The target is a transposase from Streptomycetaceae, or possibly one domain of it. The site in question is a group of helices together with the loops beside them.

Target sequence: MTITDTTQTVYDRISPELKAQLISMIREDFWPELTDDQGERGIRQVTAFLAVAASTTERMTPSLRVDLFWHALVLHTRHYAELCDTLGGFIHHTPDRGSGHSPADGRVAMLRTAEMIRSAGFDVDPEFWPVNGAADCTQSYAGCSDSPVAK

The starting design, a 91-residue minibinder: NRKIIHIDNLNPLEYKFHFAKMALKALIGNGALPSLSEEEKRELVERIKDAGPEDIKEVAEEVLSLADFSLLPSEIKARLILDFIYAYLYQ

Modelled complex:
Amino acid sequence: MTITDTTQTVYDRISPELKAQLISMIREDFWPELTDDQGERGIRQVTAFLAVAASTTERMTPSLRVDLFWHALVLHTRHYAELCDTLGGFIHHTPDRGSGHSPADGRVAMLRTAEMIRSAGFDVDPEFWPVNGAADCTQSYAGCSDSPVAK
Amino acid sequence: NRKIIHIDNLNPLEYKFHFAKMALKALIGNGALPSLSEEEKRELVERIKDAGPEDIKEVAEEVLSLADFSLLPSEIKARLILDFIYAYLYQ
């Protein structure tokens, strides 16, 4: 695998049909006023997040709004597994909230993650990375006895 | 009918409750319940949507008892769905 490969962006690897299913799922359970434009932008943000996550070993903490799209995608398990295969390996989502860390630590981690995405060349959409809208992140990083991310 | 919840105002228990519903519906949508007809699947999805906090564990146990995880694309993917359900319902 080469970095200079002309493969599609992660966003482009998600079919229009799957994009519609993700938006419908989120609209039904969490965000009834979600517009198609917001749905498209949310998918762009989660796919940027996954692209960066595939290229680093640093821990990444999504915003609540990005995490919602990540959850929706993970729950389409066949498609998520196929997508991860194109990224070089399975990217684990581990539900966890502050394994001994304060909410302020979660916000700092989220803002650092947004900067990693921006530095990688992706647009960071302020609606999906709200400065004062940080939520509890659902990523586990507790001690050795937690769910493994890598071997 | 169904409670409409704005994501920015959820408390942790509401977040867990709604993610559990998403995970249960995803088991059905990924074909993990082969013994059910399409109509039975739709009816079960509606029961999940209508379930309140007191009911959701009983509905989840029914869904899980009918699920054949070998029909999901891989054991890792089945495990992720189960981890969501257990993290959100059975802490």

Every structure here, and every gain, loss or tie in binding, is computed rather than measured. Each trial makes replacements in the binder's best version so far, the working design.

Trial 1. Might Ala23Met/Ala26Ile/Ile81Tyr be expected to bind more poorly?

Result: Yes, poorer binding is expected. Two alanines in helix 1 and an isoleucine in helix 4 all gain bulk. Neither the start nor this variant docks reliably, so contacts cannot tell us why.

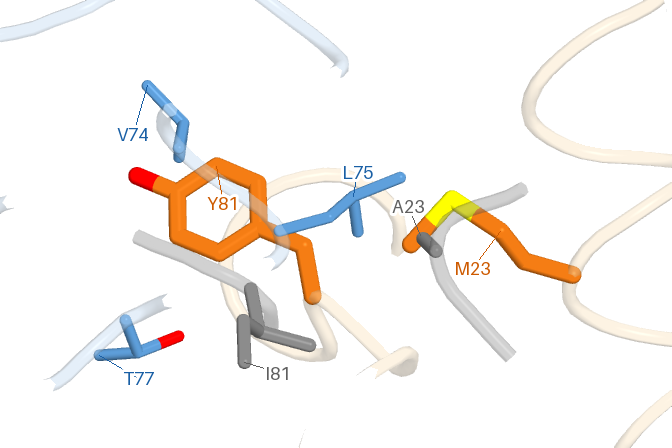
Ile81Tyr and Ala23Met, old side chains in gray and new in orange, with target Val74, Leu75 and Thr77 in blue. Here and below, any dashes link polar atoms that lie close in one sampled model; the description keeps to bonds found in a majority of the models.

Trial 2. Is Phe19His/Met22Val/Lys25His bad news for binding?

Result: Yes, the prediction is bad news. Helix 1 trades a nonpolar ring for a polar one, shortens a flexible side chain and gives up a dependable positive charge. The binder's placement remains uncertain.

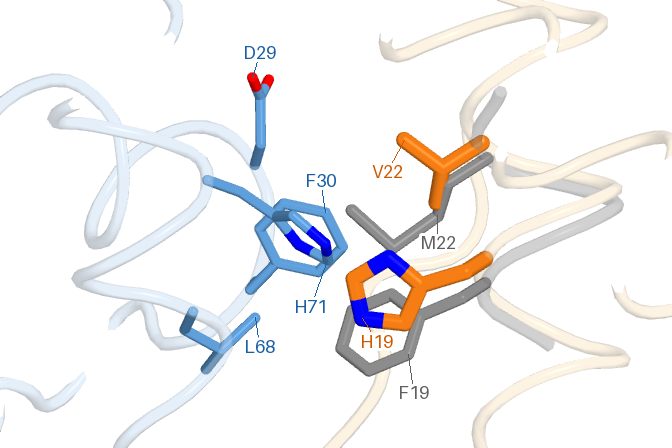
Met22Val and Phe19His with target Asp29, Phe30 and His71, the old binder overlaid on the new pose.

Trial 3. If I introduce Met22Arg, does binding go down?

Result: Yes, predicted binding drops. There is no trustworthy pose, but this lone replacement suggests that the helix 1 position suits nonpolar methionine better than charged arginine.

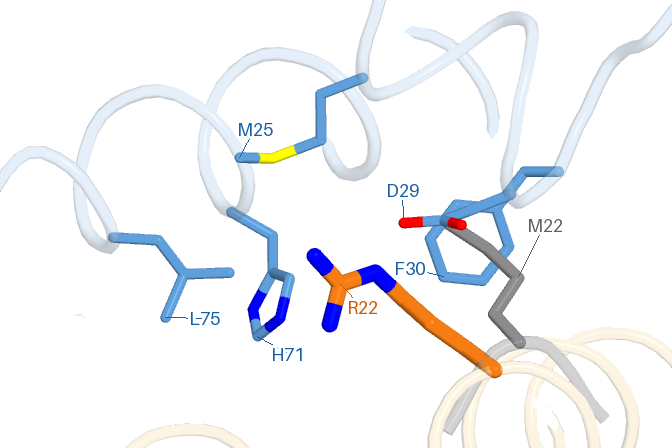
Met22Arg with target Met25, Phe30 and Leu75, the old binder overlaid on the new pose.

Trial 4. If we swap in Asp8Trp/Phe84Val, does the binder hold on any differently?

Result: Yes, its modelled hold weakens. A loop acid becomes a large aromatic, and helix 4 loses a ring. Without a settled pose, the cause stays open.

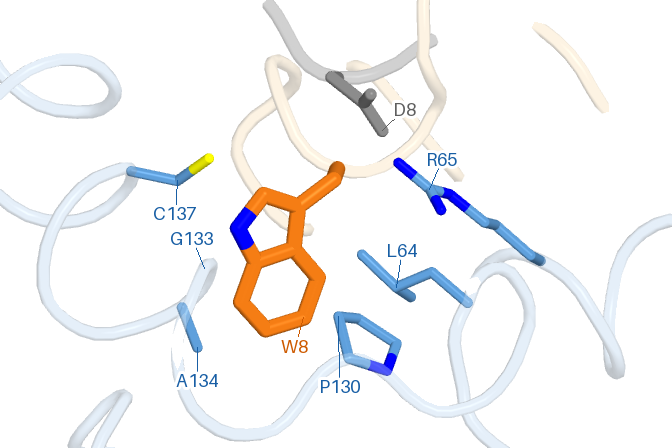
Asp8Trp with target Leu64, Arg65 and Pro130.

Trial 5. Is it true that Ile7Met/Ala26Phe/Lys49His binds more poorly than the working design?

Result: Yes, according to the prediction. The replacements span a loop, helix 1 and helix 2, and the docking is too uncertain to separate their effects.

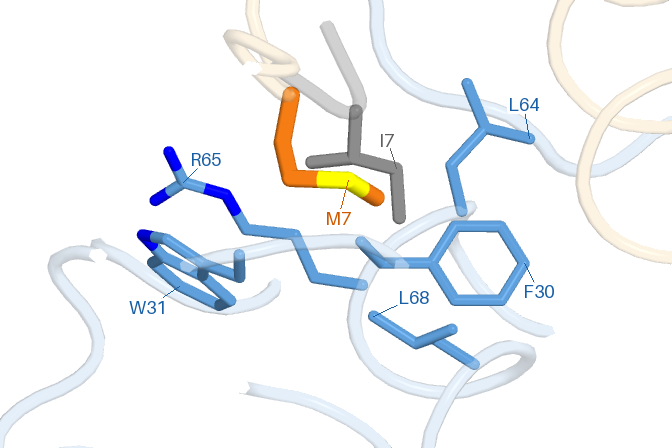
Ile7Met with target Phe30, Trp31, Leu64 and Leu68.

Trial 6. If Asp8Gln/Leu10Ile/Ile76Val were the only difference, would binding remain the same?

Result: No, it is predicted to decrease. These are mild changes, removing a loop charge and reshaping two nonpolar side chains, and no reliable contacts explain the decline.

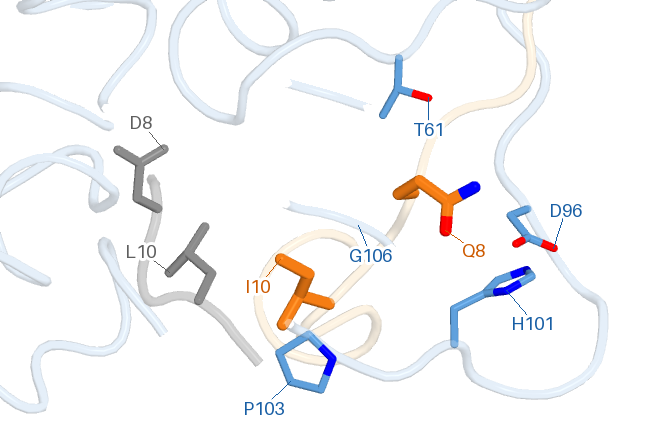
Leu10Ile and Asp8Gln with target Thr61, Asp96 and His101, the old binder overlaid on the new pose.

Trial 7. Might Ala23Leu/Ala26Ile be expected to bind more poorly?

Result: Yes, weaker binding is expected. As in trial 1, both helix 1 alanines grow. Space there may be tight, though the pose is still unresolved.

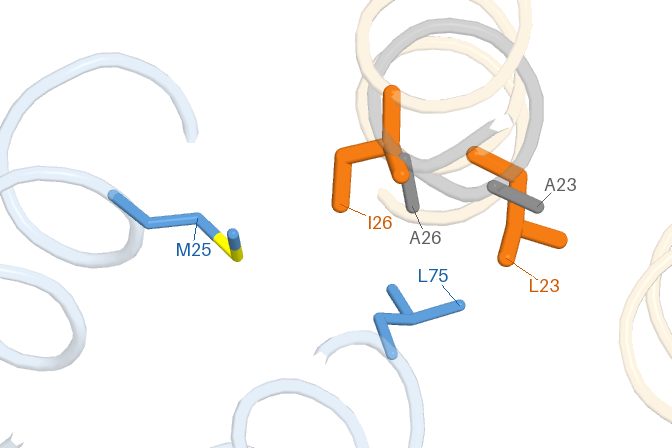
Ala26Ile and Ala23Leu with target Met25 and Leu75.

Trial 8. Is Ile76Arg/Phe84Arg bad news for binding?

Result: No, predicted binding is about the same. Helix 4 gains two positive charges, but a tie between uncertainly docked designs says little. The start remains the working design.

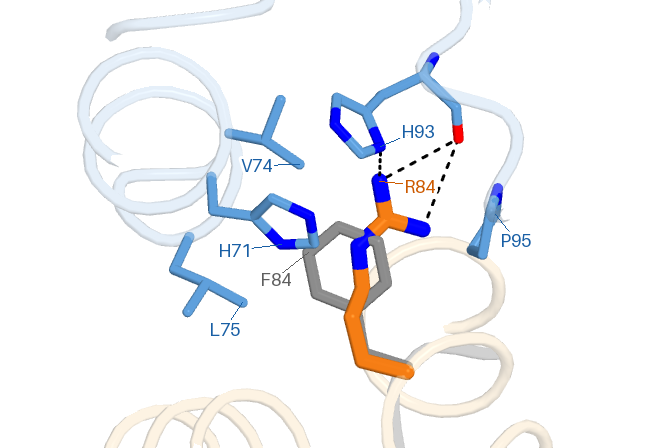
Phe84Arg with target His71, Val74, Leu75 and His93.

Trial 9. If I introduce Phe19Leu/Ile76Asp, does binding go down?

Result: No, predicted binding goes up, and this becomes the working design. The binder now takes a well-defined pose, with Leu19 in helix 1 against target Phe30 and His71. Its Asp76, in helix 4, makes no lasting target contact. Leucine may fit between those rings better than rigid phenylalanine, but neither replacement is tested alone.

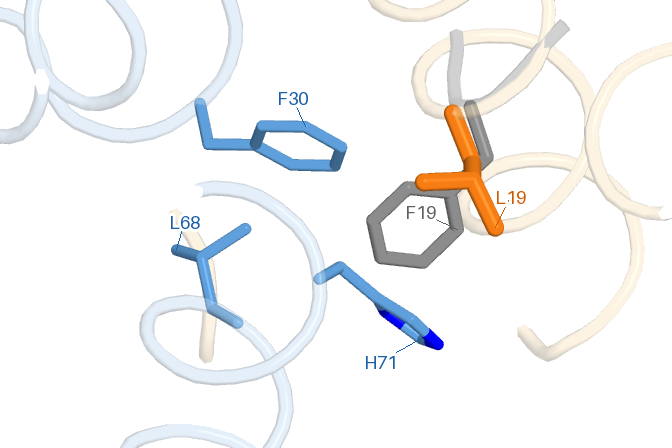
Phe19Leu with target Phe30, Leu68 and His71.

Trial 10. If we swap in Asn11Tyr/Tyr15Phe/Met22Phe, does the binder hold on any differently?

Result: Yes, its modelled hold is far weaker, and the defined pose disappears. In the working design, helix 1's Tyr15 hydrogen-bonds to target Asp67, which phenylalanine's side chain cannot do. Binder Met22 nestles among target Met25, Phe30, His71 and Leu75, where a ring may fit badly. Either could matter, while the binder's loop residue Asn11 has no steady contact to lose.

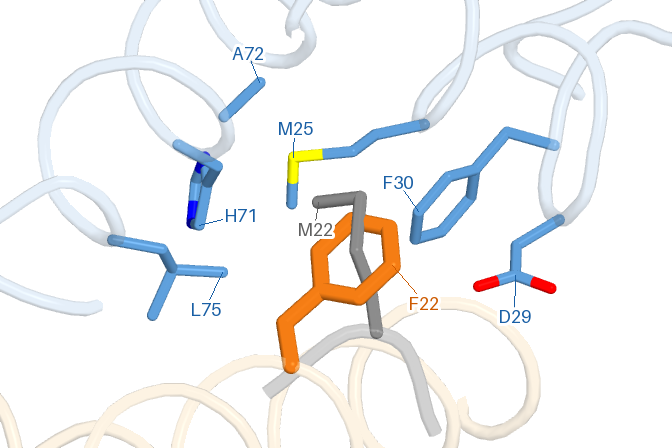
Met22Phe with target Met25, Phe30, His71 and Leu75.

Trial 11. Is it true that Tyr15Thr/Lys49Asn/Phe84Leu binds more poorly than the working design?

Result: Yes, predicted binding is far poorer, and docking again becomes unreliable. Threonine probably cannot match Tyr15's reach to target Phe30, Leu64, Asp67 and Tyr141. Neutral asparagine cannot keep Lys49's salt bridge to target Glu28, and leucine replaces a ring resting on target His71, Val74 and Leu75.

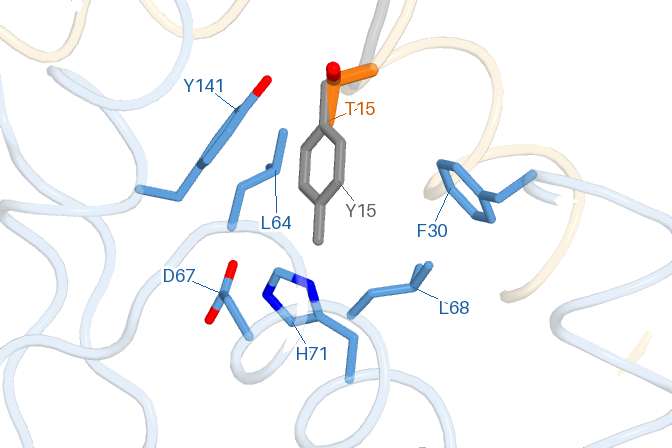
Tyr15Thr with target Phe30, Leu64, Asp67 and Tyr141, the variant overlaid on the earlier pose.

Trial 12. If Lys77Ile were the only difference, would binding remain the same?

Result: No, it is predicted to increase greatly, giving a new working design. The helix 4 lysine lies against target Thr77, Arg78 and Ala81, whereas isoleucine meets target Thr77 and Phe90. Removing a positive charge beside an arginine and adding nonpolar packing plausibly both help. Binder Asn30 also gains hydrogen bonds to target Thr77, although some packing elsewhere is lost.

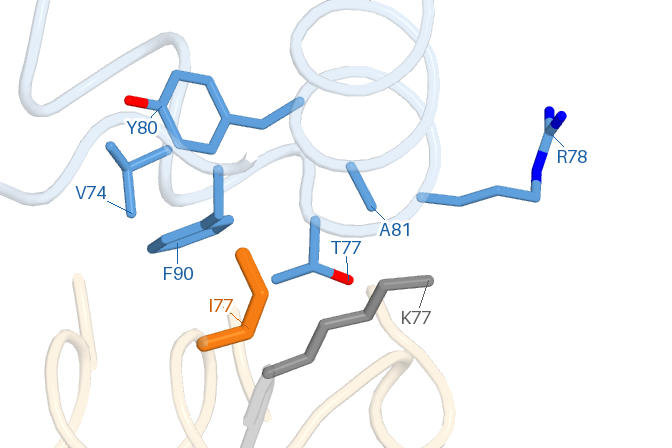
Lys77Ile with target Thr77, Arg78, Ala81 and Phe90.

Trial 13. Might Ile7Val/Ala26Leu be expected to bind more poorly?

Result: Yes, much poorer binding is expected. Val7 keeps the backbone hydrogen bond to target Phe30, and Leu26 still touches target Leu75. Despite some new contacts elsewhere, binder Ala23 loses target Leu75, Met22 loses target Asp29, and Lys25 loses its salt bridge to target Glu28. The larger leucine may nudge helix 1 away.

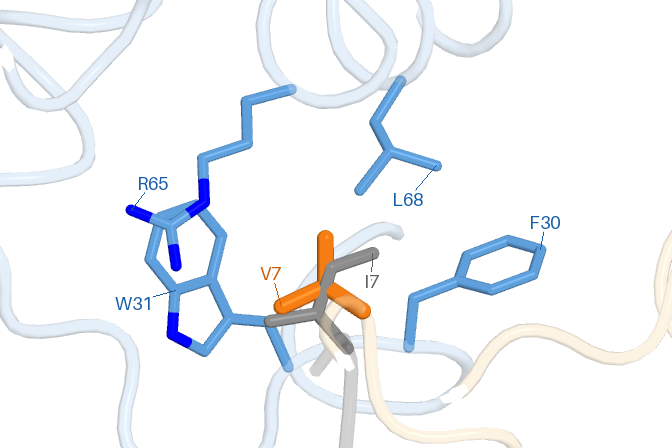
Ile7Val with target Phe30, Trp31 and Leu68.

Trial 14. Is Leu80Glu bad news for binding?

Result: No, the prediction is about level, and the working design stays. In helix 4, glutamate keeps leucine's contacts with target Val74, Phe90 and His93, adding hydrogen bonds to target His92 and the His93 backbone. Binder Tyr15 loses its hydrogen bond to target His71, which may offset the gain, as may the cost of burying a charge.

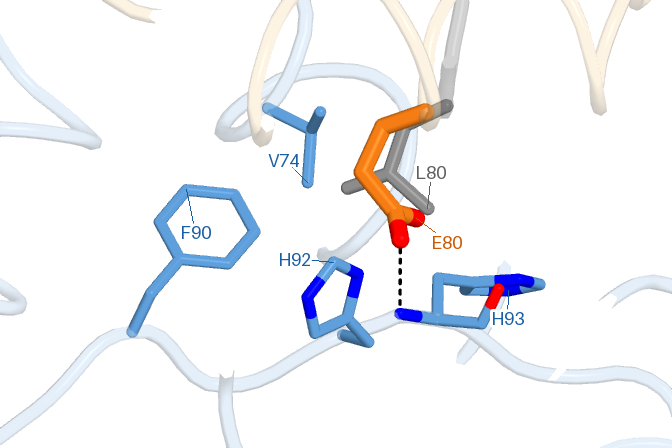
Leu80Glu with target Val74, Phe90, His92 and His93.

Trial 15. If I introduce Asn30Phe/Ile77Leu, does binding go down?

Result: Yes, predicted binding drops. Leu77 retains target Thr77 and Phe90 as neighbors. In helix 1, however, phenylalanine forfeits Asn30's hydrogen bonds to the target's Thr77 side chain and the backbone of Leu75 and Thr77. That seems the likelier cause.

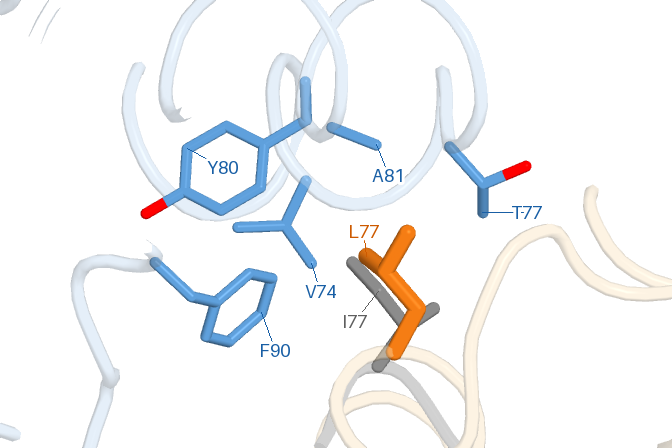
Ile77Leu with target Thr77, Ala81 and Phe90.

Trial 16. If we swap in Lys3Glu, does the binder hold on any differently?

Result: Not really; modelled binding is similar, and the replacement is not kept. Neither side chain at this loop position steadily touches the target, which probably explains why reversing the charge matters little.

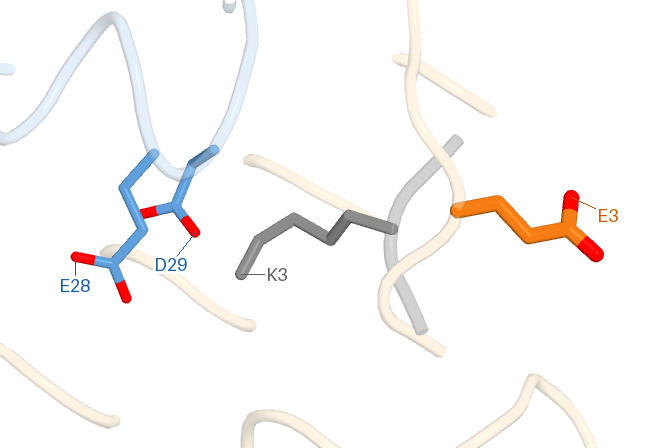
Lys3Glu with target Glu28 and Asp29.

Trial 17. Is it true that Ile5Val/Leu80Glu/Phe84Ile binds more poorly than the working design?

Result: No, it is predicted to bind more strongly, and all three replacements carry forward. Glu80 again hydrogen-bonds to target His92 and the His93 backbone. The smaller Val5 leaves target Asp29 and only grazes Phe30, while Ile84 keeps target His71 but releases Val74 and Leu75. In the binder's loop, Ile4, His6 and Ile7 gain contacts with target Pro32, Trp31 and Leu64, respectively. Since Leu80Glu alone ties, the gain seems to need at least one of the smaller side chains.

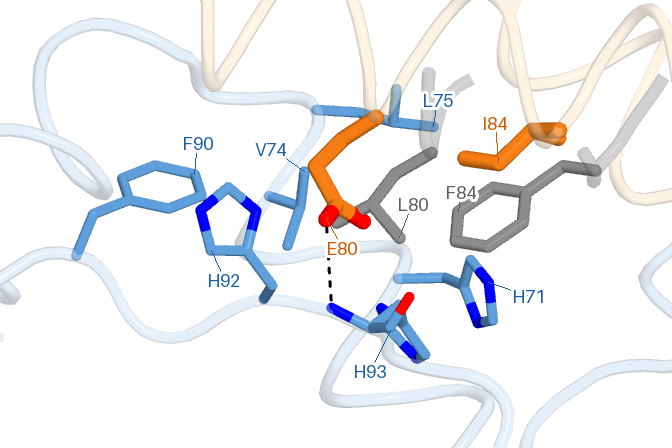
Leu80Glu and Phe84Ile with target His71, Phe90, His92 and His93.

Trial 18. If Asp8Ala/Asn30His were the only difference, would binding remain the same?

Result: No, it is predicted to decrease. Alanine removes Asp8's salt bridge to target Arg65. Binder His30 keeps the hydrogen bond to the backbone of target Leu75 but loses those to target Thr77. Either loss could contribute.

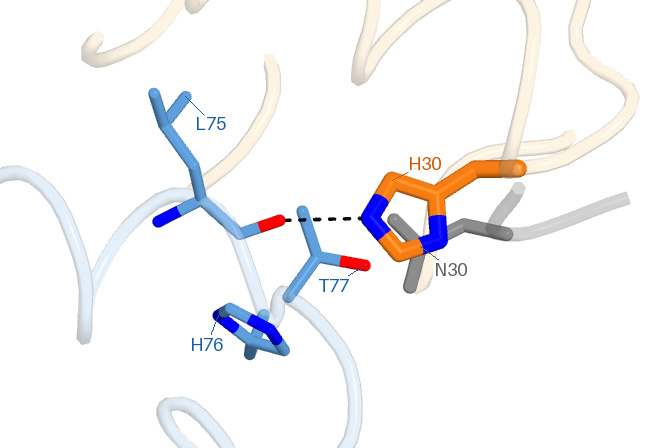
Asn30His with target Leu75, His76 and Thr77.

The best design overall comes from trial 17 and carries Ile5Val/Phe19Leu/Ile76Asp/Lys77Ile/Leu80Glu/Phe84Ile. It is predicted to bind far better than the start, with a confidently modelled interface.

Final sequence: NRKIVHIDNLNPLEYKFHLAKMALKALIGNGALPSLSEEEKRELVERIKDAGPEDIKEVAEEVLSLADFSLLPSEDIAREILDIIYAYLYQ

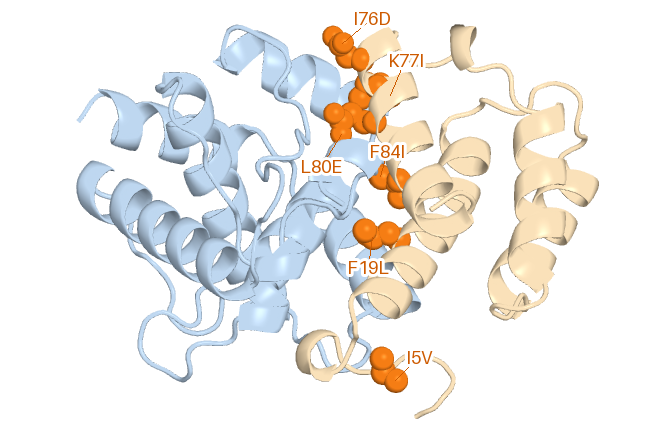
The final complex, with the target pale blue, the binder pale orange and side chains that differ from the start as orange spheres.

So what does this target want? The predictions favor a nonpolar face on binder helix 1, with Leu19 and Met22 against target Phe30 and His71, and small alanines at 23 and 26 over target Leu75. On helix 4 they favor nonpolar isoleucine at 77, beside target Thr77 and Phe90, the clearest gain from a single replacement. Binder position 80 accepts leucine or glutamate, and isoleucine serves at 84 in the best combination.

Around that core, the favored design matches polar partners: binder Tyr15 with target Asp67, Asn30 with target Thr77, Asp8 with target Arg65, and Lys25 and Lys49 with target Glu28. The predictions argue against arginine at binder position 22 and lysine at 77. They also caution against enlarging the two alanines or removing those polar partners, though that evidence comes only from combined replacements.